User: The target is acylphosphatase: MIEETKRVHVIVEGRVQGVFFRAFTRDAAVNLGLSGWVRNQPNGSVEAIVEGEKTAVEKMLQWFYQGSPNSIVEKVHTTEESPAGDSSTFEIHYY
The starting nanobody, numbered sequentially along its chain, is: QVQLQESGGGLVQAGGSLRLSCAASGFTFSNGLMGWYRQAPGKEREFVAWINRAGAELYADSVKGRFTISRDNAKNTVYLQMNSLKPEDTAVYYCARQDGFGVLKPLYWGQGTQVTVSS

Predicted complex (target, then binder):
Amino acid sequence: MIEETKRVHVIVEGRVQGVFFRAFTRDAAVNLGLSGWVRNQPNGSVEAIVEGEKTAVEKMLQWFYQGSPNSIVEKVHTTEESPAGDSSTFEIHYY
Amino acid sequence: QVQLQESGGGLVQAGGSLRLSCAASGFTFSNGLMGWYRQAPGKEREFVAWINRAGAELYADSVKGRFTISRDNAKNTVYLQMNSLKPEDTAVYYCARQDGFGVLKPLYWGQGTQVTVSS
Repeated sequence: MIEETKRVHVIVEGRVQGVFFRAFTRDAAVNLGLSGWVRNQPNGSVEAIVEGEKTAVEKMLQWFYQGSPNSIVEKVHTTEESPAGDSSTFEIHYY
Repeated sequence: QVQLQESGGGLVQAGGSLRLSCAASGFTFSNGLMGWYRQAPGKEREFVAWINRAGAELYADSVKGRFTISRDNAKNTVYLQMNSLKPEDTAVYYCARQDGFGVLKPLYWGQGTQVTVSS
């Protein structure tokens, strides 16, 4: 009945910085009840960790292909990881 | 008015191939995802593949390596090449489109095309 937890590491390439991508990512994740974080990388990509109910994670991965209104998403790289349960929220990180 | 027209379904033996097409009219690809869902008898409609404006592709695990989604921007058409078909791939295949931003935006659907894979 209750679905399994899934965790995915995501790298998004394209015009994805300077276009509010991280803020839209947080809003999408919160709407789906997901935890994790999102940050800009120095090479111009956006990196995220997304963890939560399997169906919600799958919808979030679909959202990454859409992106924020002014973004252009050219590639999405995903790697599944073992769930860690290390956050109860979804946050924007700054390295 | 947005319209999606699927074609290319049919009956094929296991191991065979089919190519589905979806012609779209009445919209632009500016922010939307297009792709394919399928619904087997007695089951819920499930995701198969998406492609975005830039050509980035997303596949369900069950079809990775066997199905390829592509697009022709001049014809506003999306294709699904299905190889190595299995009886489990039998379903009505729906072209789907999402415009707008956010996970709560509705999907627009085509009428569907039947794919039947015999063992």

Expert: All structures and binding outcomes here are computed predictions, not measurements.

User: What does N31F do in the first round?

Expert: Binder Asn31, in CDR1, only grazes target Gln66. Predicted binding is about the same after the mutation, so the starting design remains the current lead. Phe31 finds no lasting partner, and binder Gly102 loses its backbone hydrogen bond to Gln66. Position 31 seems to contribute little.

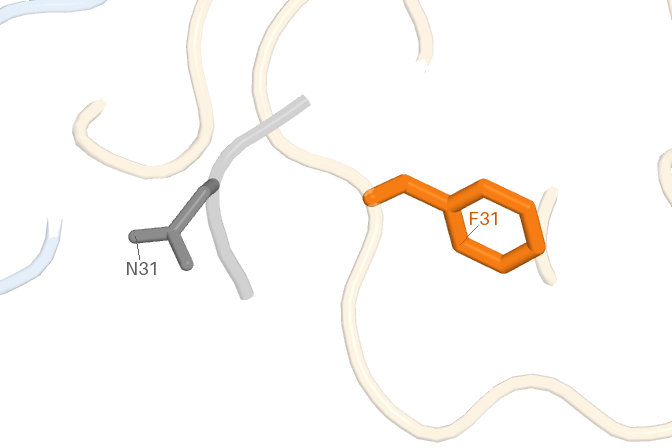
N31F is shown with the old binder laid onto the new pose, the old side chain gray and the new orange, with no target residue (blue in close-ups) near enough to draw. Dashes in these pictures mark polar contacts in a single prediction; the discussion ignores those that don't recur across predictions.

User: What about N52L, L58Y and V103I together?

Expert: In CDR2, Asn52 hydrogen-bonds to the backbone of target Tyr65 and Val73, while Leu58 rests on target Gln62 and Tyr65. In CDR3, Val103 lies against target Ala28, Leu32 and Trp63. The variant is predicted to bind far worse and is dropped. No reliable pose emerges. Leucine cannot reproduce asparagine's side-chain hydrogen bonds, a plausible cause, but no mutation is isolated.

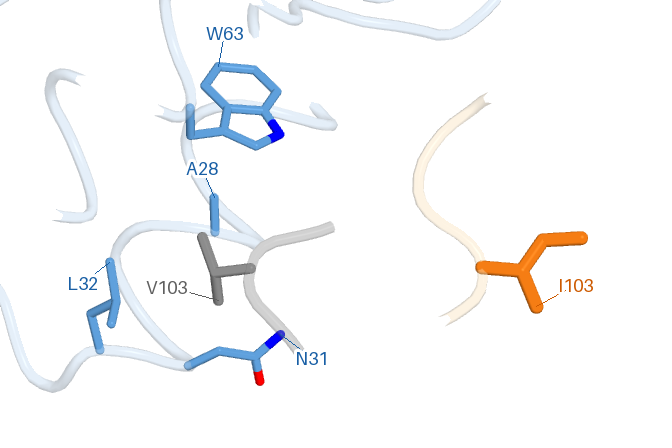
V103I is overlaid on the earlier pose beside target Ala28, Asn31, Leu32 and Trp63.

User: How does A56R fare?

Expert: Ala56, in CDR2, sits against target Tyr65. With arginine, predicted binding is far worse, and the lead stands. The binder cannot be placed with confidence, perhaps because a long, charged side chain lacks room here.

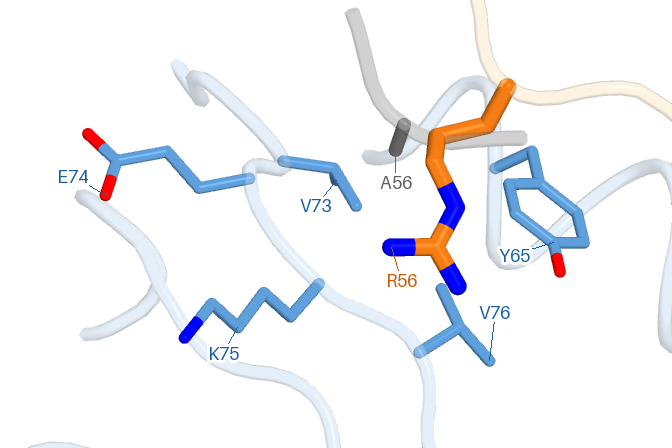
A56R is shown with target Tyr65 and Val73 through Val76.

User: And A56Y?

Expert: This replaces the same methyl group against target Tyr65. It too is predicted to bind far worse, so alanine stays. The pose is again uncertain. Tyrosine is uncharged, which suggests that bulk is the shared problem.

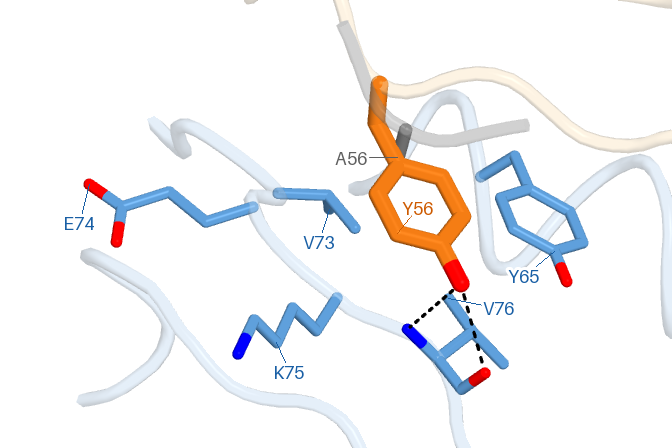
A56Y appears beside target Tyr65 and Val73 through Val76.

User: What happens with G100S?

Expert: Gly100, in CDR3, lightly brushes target Gln66. Modelled binding is essentially unchanged, and the mutation is not kept. Ser100 makes a backbone hydrogen bond to Gln66, and binder Arg53 bonds to the backbone of target Ser71, but binder Gly102 loses its bond to Gln66. These changes may cancel out.

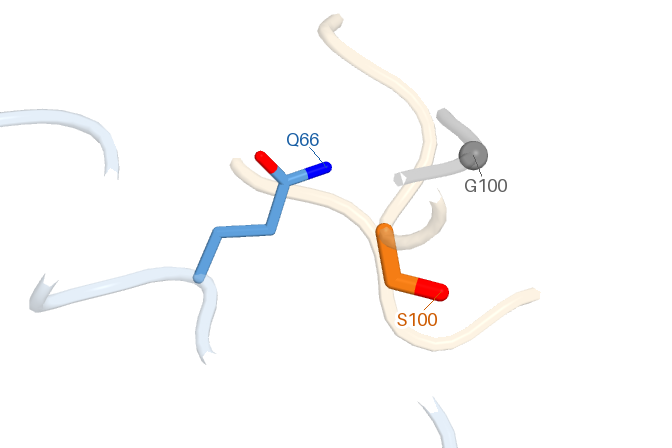
G100S is shown next to target Gln66.

User: And the same substitution nearby, G102S?

Expert: Binder Gly102 makes that backbone hydrogen bond to target Gln66. The variant is predicted to bind better and becomes the current lead. Ser102 gives up the bond and only skims target Asn31, but binder Phe101 gains a backbone hydrogen bond to target Trp63. Serine is less flexible than glycine, so the benefit may come through the loop's shape.

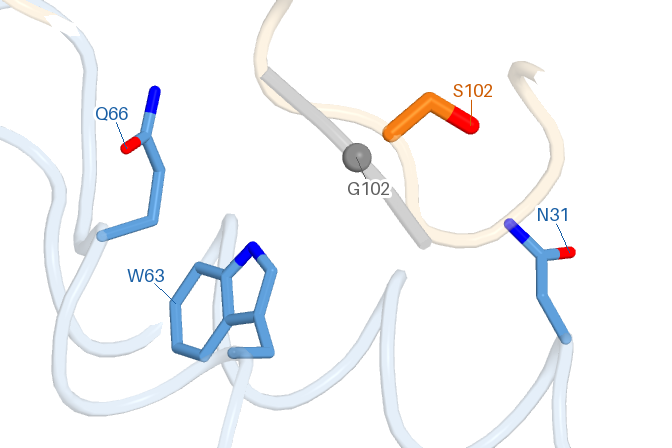
G102S appears with target Asn31, Trp63 and Gln66.

User: What does V103P do on that background?

Expert: Binder Val103 covers Ala28, Leu32 and Trp63, a hydrophobic patch on the target's helices. Predicted binding is better with proline, which joins Ser102 in the lead. Pro103 touches the same residues, so contacts alone do not explain the gain. Its ring restricts the backbone and may steady CDR3 while still offering a nonpolar surface.

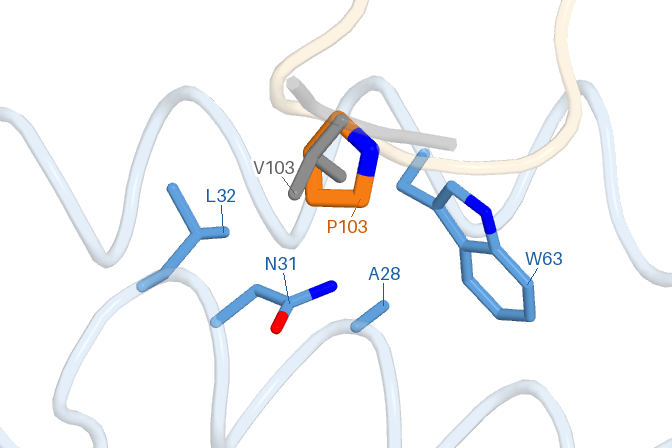
V103P is shown among target Ala28, Asn31, Leu32 and Trp63.

User: How about W50L, D99E and K105A?

Expert: Trp50, in CDR2, leans on target Gln62 and hydrogen-bonds to it. In CDR3, Asp99 grazes target Gln66, and Lys105 has no consistent contact. The combination is predicted to bind better, and all three mutations carry forward. Leu50 loses the hydrogen bond but meets both Gln62 and Tyr65 of the target, and binder Asn52 now also rests on Tyr65. Glu99 and Ala105 make no lasting contact. Closer packing around Tyr65 could be the reason, though the credit belongs to the set.

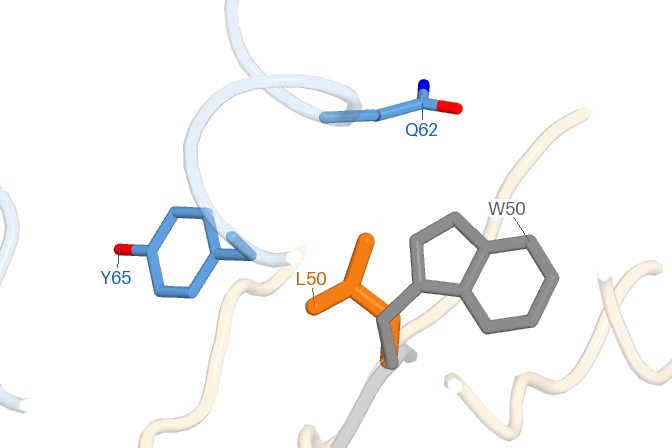
W50L is shown with target Gln62 and Tyr65.

User: What comes of L33D?

Expert: Leu33, in CDR1, lies across target Tyr65 and Gln66. The prediction is far worse binding, so leucine is retained. There is no dependable pose to inspect, but aspartate probably removes nonpolar packing and puts a charge where shedding water is costly.

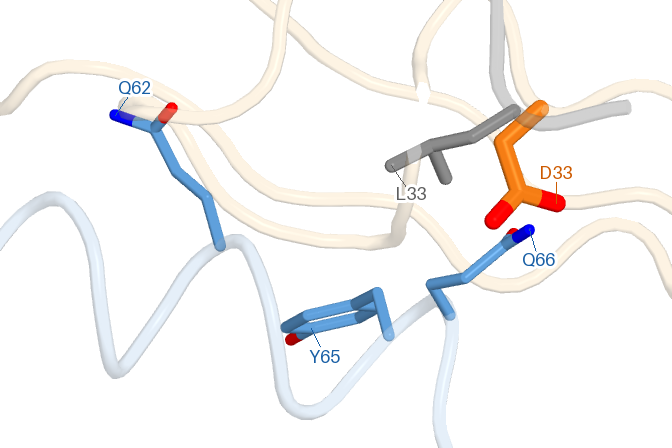
L33D is overlaid on the earlier pose near target Gln62, Tyr65 and Gln66.

User: What about A56Y, E57L and L58Q in one round?

Expert: All three CDR2 residues meet target Tyr65: Ala56 and Leu58 by packing, Glu57 through a backbone hydrogen bond. Leu58 also touches target Gln62. This variant is expected to bind far worse and is set aside. It has no convincing pose. A56Y alone is damaging on the starting design and may suffice here, leaving the other mutations unjudged.

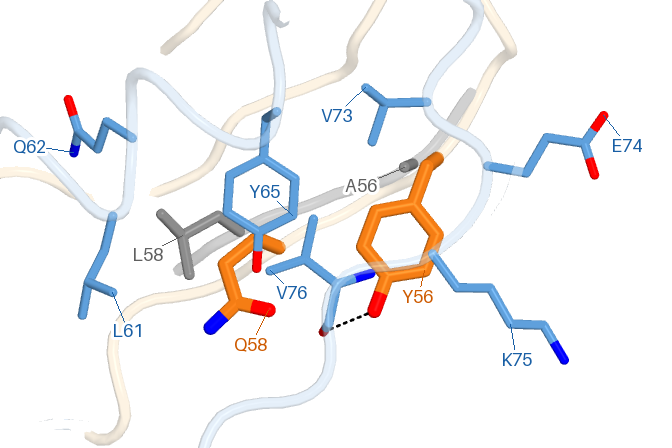
A56Y and L58Q appear with target Leu61, Gln62, Tyr65 and Val73 through Val76.

User: And E57I by itself?

Expert: Binder Glu57 uses its backbone to bond to target Tyr65. Predicted binding stays roughly level, and the lead is unchanged. Ile57 only brushes Tyr65, and binder Asn52 stops packing against that residue. Neither lost contact appears essential.

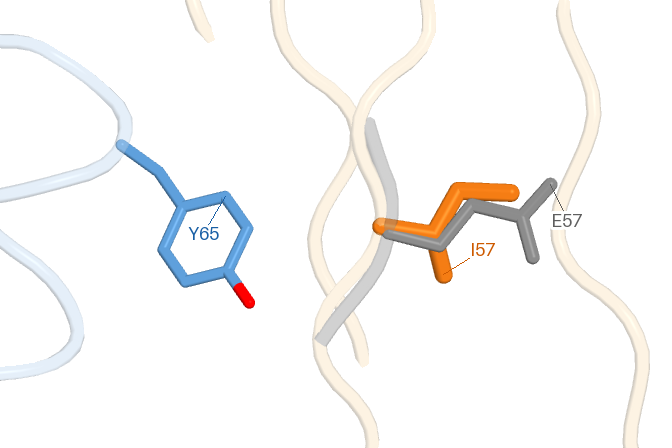
E57I is shown beside target Tyr65.

User: What do R53N, A56Y and L104Y do together?

Expert: In CDR2, Arg53 skims target Pro69 and Ser71, and Ala56 sits on target Tyr65. In CDR3, Leu104 rests against target Asn31. Computed binding is far worse, so none is kept. No trustworthy complex results. Tyr56 is again the likely culprit, although the other mutations could contribute.

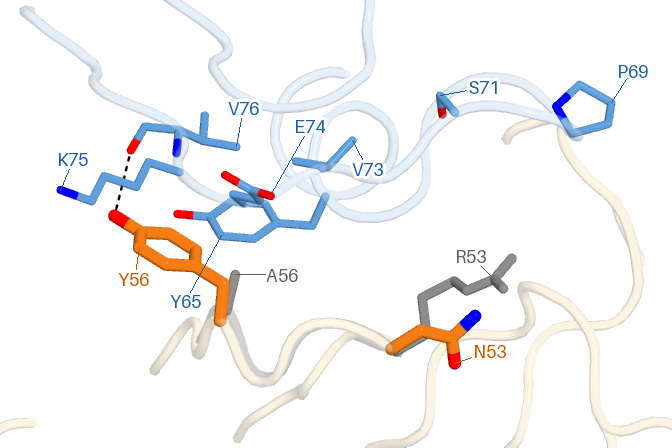
A56Y and R53N appear with target residues including Tyr65, Pro69, Ser71 and Val73.

User: How does A56V compare with the lead?

Expert: Binder Ala56 offers target Tyr65 just a methyl group. With valine the design is predicted to bind worse, a smaller setback than with arginine or tyrosine, and alanine stays. Val56 keeps the Tyr65 contact and also reaches target Glu74. An added contact need not help: even a small branched side chain seems to crowd this spot.

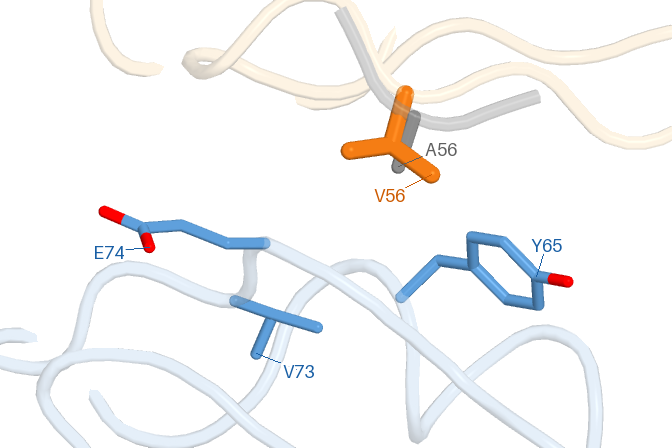
A56V is shown with target Tyr65, Val73 and Glu74.

User: What about N52Y, A56I and P103V?

Expert: Binder Asn52 bonds to the backbone of target Tyr65 and Val73 and, like binder Ala56, lies against Tyr65. Binder Pro103 covers target Ala28, Leu32 and Trp63. Far worse binding is predicted, and the lead holds. The pose is unresolved. Losing the amide at 52, crowding 56 and undoing the proline could each play a part.

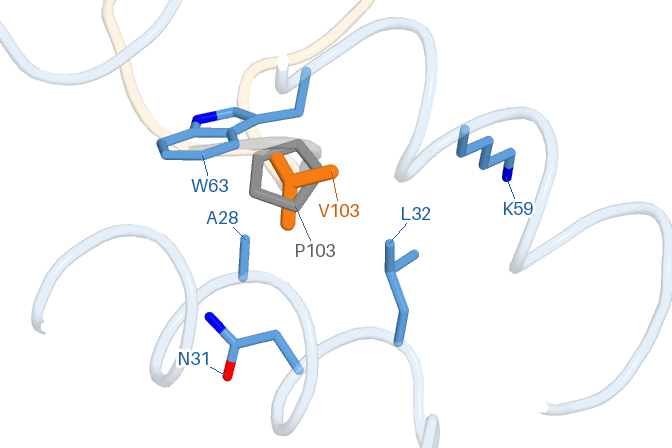
P103V appears with target Ala28, Asn31, Leu32, Lys59 and Trp63.

User: What does L58I do?

Expert: Binder Leu58 contacts target Gln62 and Tyr65. The isoleucine variant is predicted to bind worse and is not adopted. Ile58 keeps both partners, and binder Leu33 gains a backbone hydrogen bond to target Gln66, but binder Leu50 loses touch with Tyr65. Branching closer to the backbone may disturb the neighbouring packing.

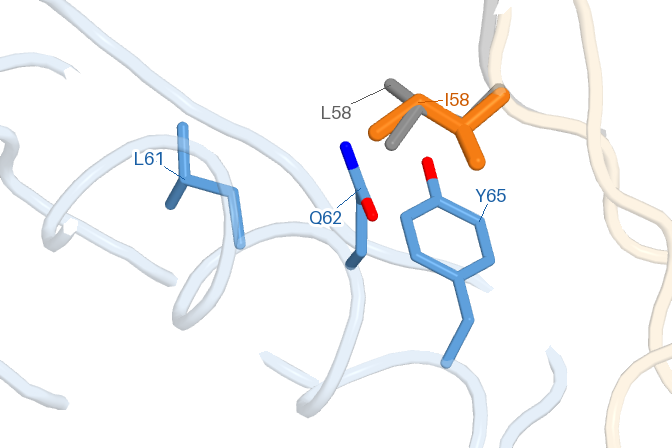
L58I is shown with target Leu61, Gln62 and Tyr65.

User: And E99S, P103F and P106A?

Expert: Of these CDR3 residues, only Pro103 steadily engages the target, at Ala28, Leu32 and Trp63. Modelled binding is worse, so the lead remains. Phe103 touches target Ala28, Asn31 and Leu32 but misses Trp63. Binder Tyr37 gains a hydrogen bond to target Gln62, while packing is lost between binder Asn52 and target Tyr65, and between binder Phe101 and target Phe24. The larger ring may displace the loop, or removing both prolines may loosen it.

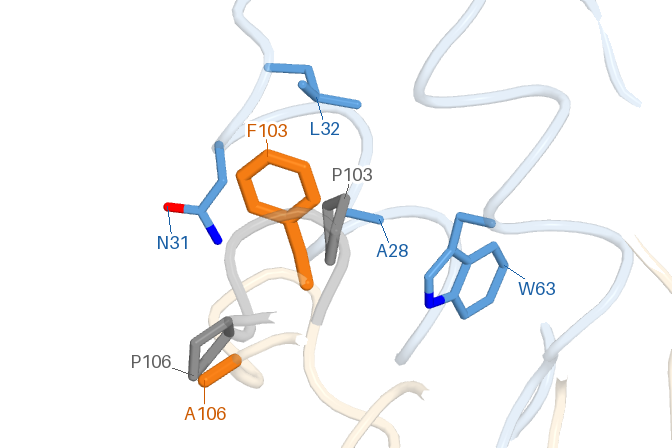
P103F and P106A appear with target Ala28, Asn31, Leu32 and Trp63.

User: How does A54D turn out?

Expert: Ala54, in CDR2, sits against Glu74 on a target strand. The variant is predicted to bind far worse and is discarded. Asp54 contacts target Ile72 instead, plausibly because its negative charge is repelled by Glu74.

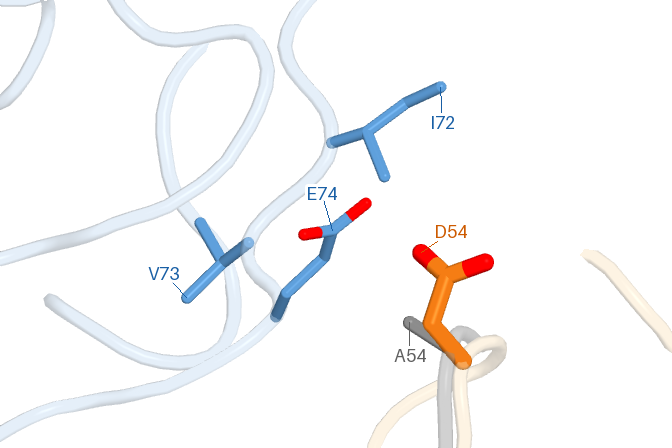
A54D is shown beside target Ile72, Val73 and Glu74.

User: Which design is best overall?

Expert: The lead carrying W50L, D99E, G102S, V103P and K105A is predicted to bind far better than the starting design, with a confidently modelled interface. Its sequence is: QVQLQESGGGLVQAGGSLRLSCAASGFTFSNGLMGWYRQAPGKEREFVALINRAGAELYADSVKGRFTISRDNAKNTVYLQMNSLKPEDTAVYYCARQEGFSPLAPLYWGQGTQVTVSS

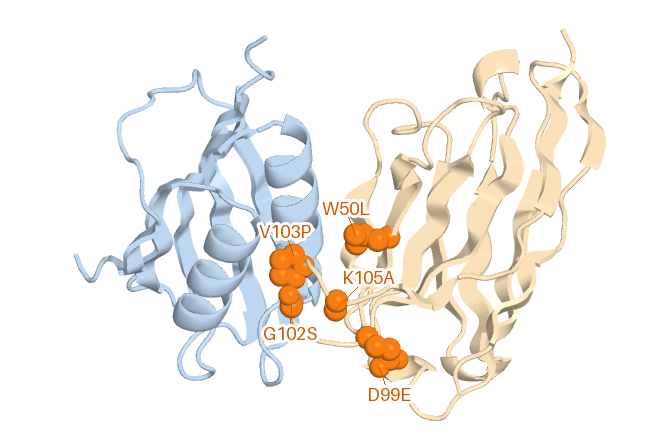
The whole final complex shows the target in pale blue and the binder in pale orange, with side chains that differ from the start as orange spheres.

User: What does this target want from a binder?

Expert: The predictions favor nonpolar packing around the target helix bearing Gln62, Tyr65 and Gln66, supplied by binder Leu33, Leu50 and Leu58, with framework Phe47 alongside. They favor keeping binder Asn52, whose amide reaches the target backbone at Tyr65 and Val73, and small alanines at binder positions 54 and 56.

In CDR3, they favor Ser102 and a compact, rigid Pro103 over target Ala28, Leu32 and Trp63. Beside these, binder Phe101 spans target Phe24, Gln66, Ser68 and Pro69, though no round tests a replacement.

They argue against bulk at binder position 56, negative charge at 33 or 54, and isoleucine at 58. Replacing Asn52 or putting phenylalanine at 103 also looks unfavorable, but that evidence comes only from combined mutations.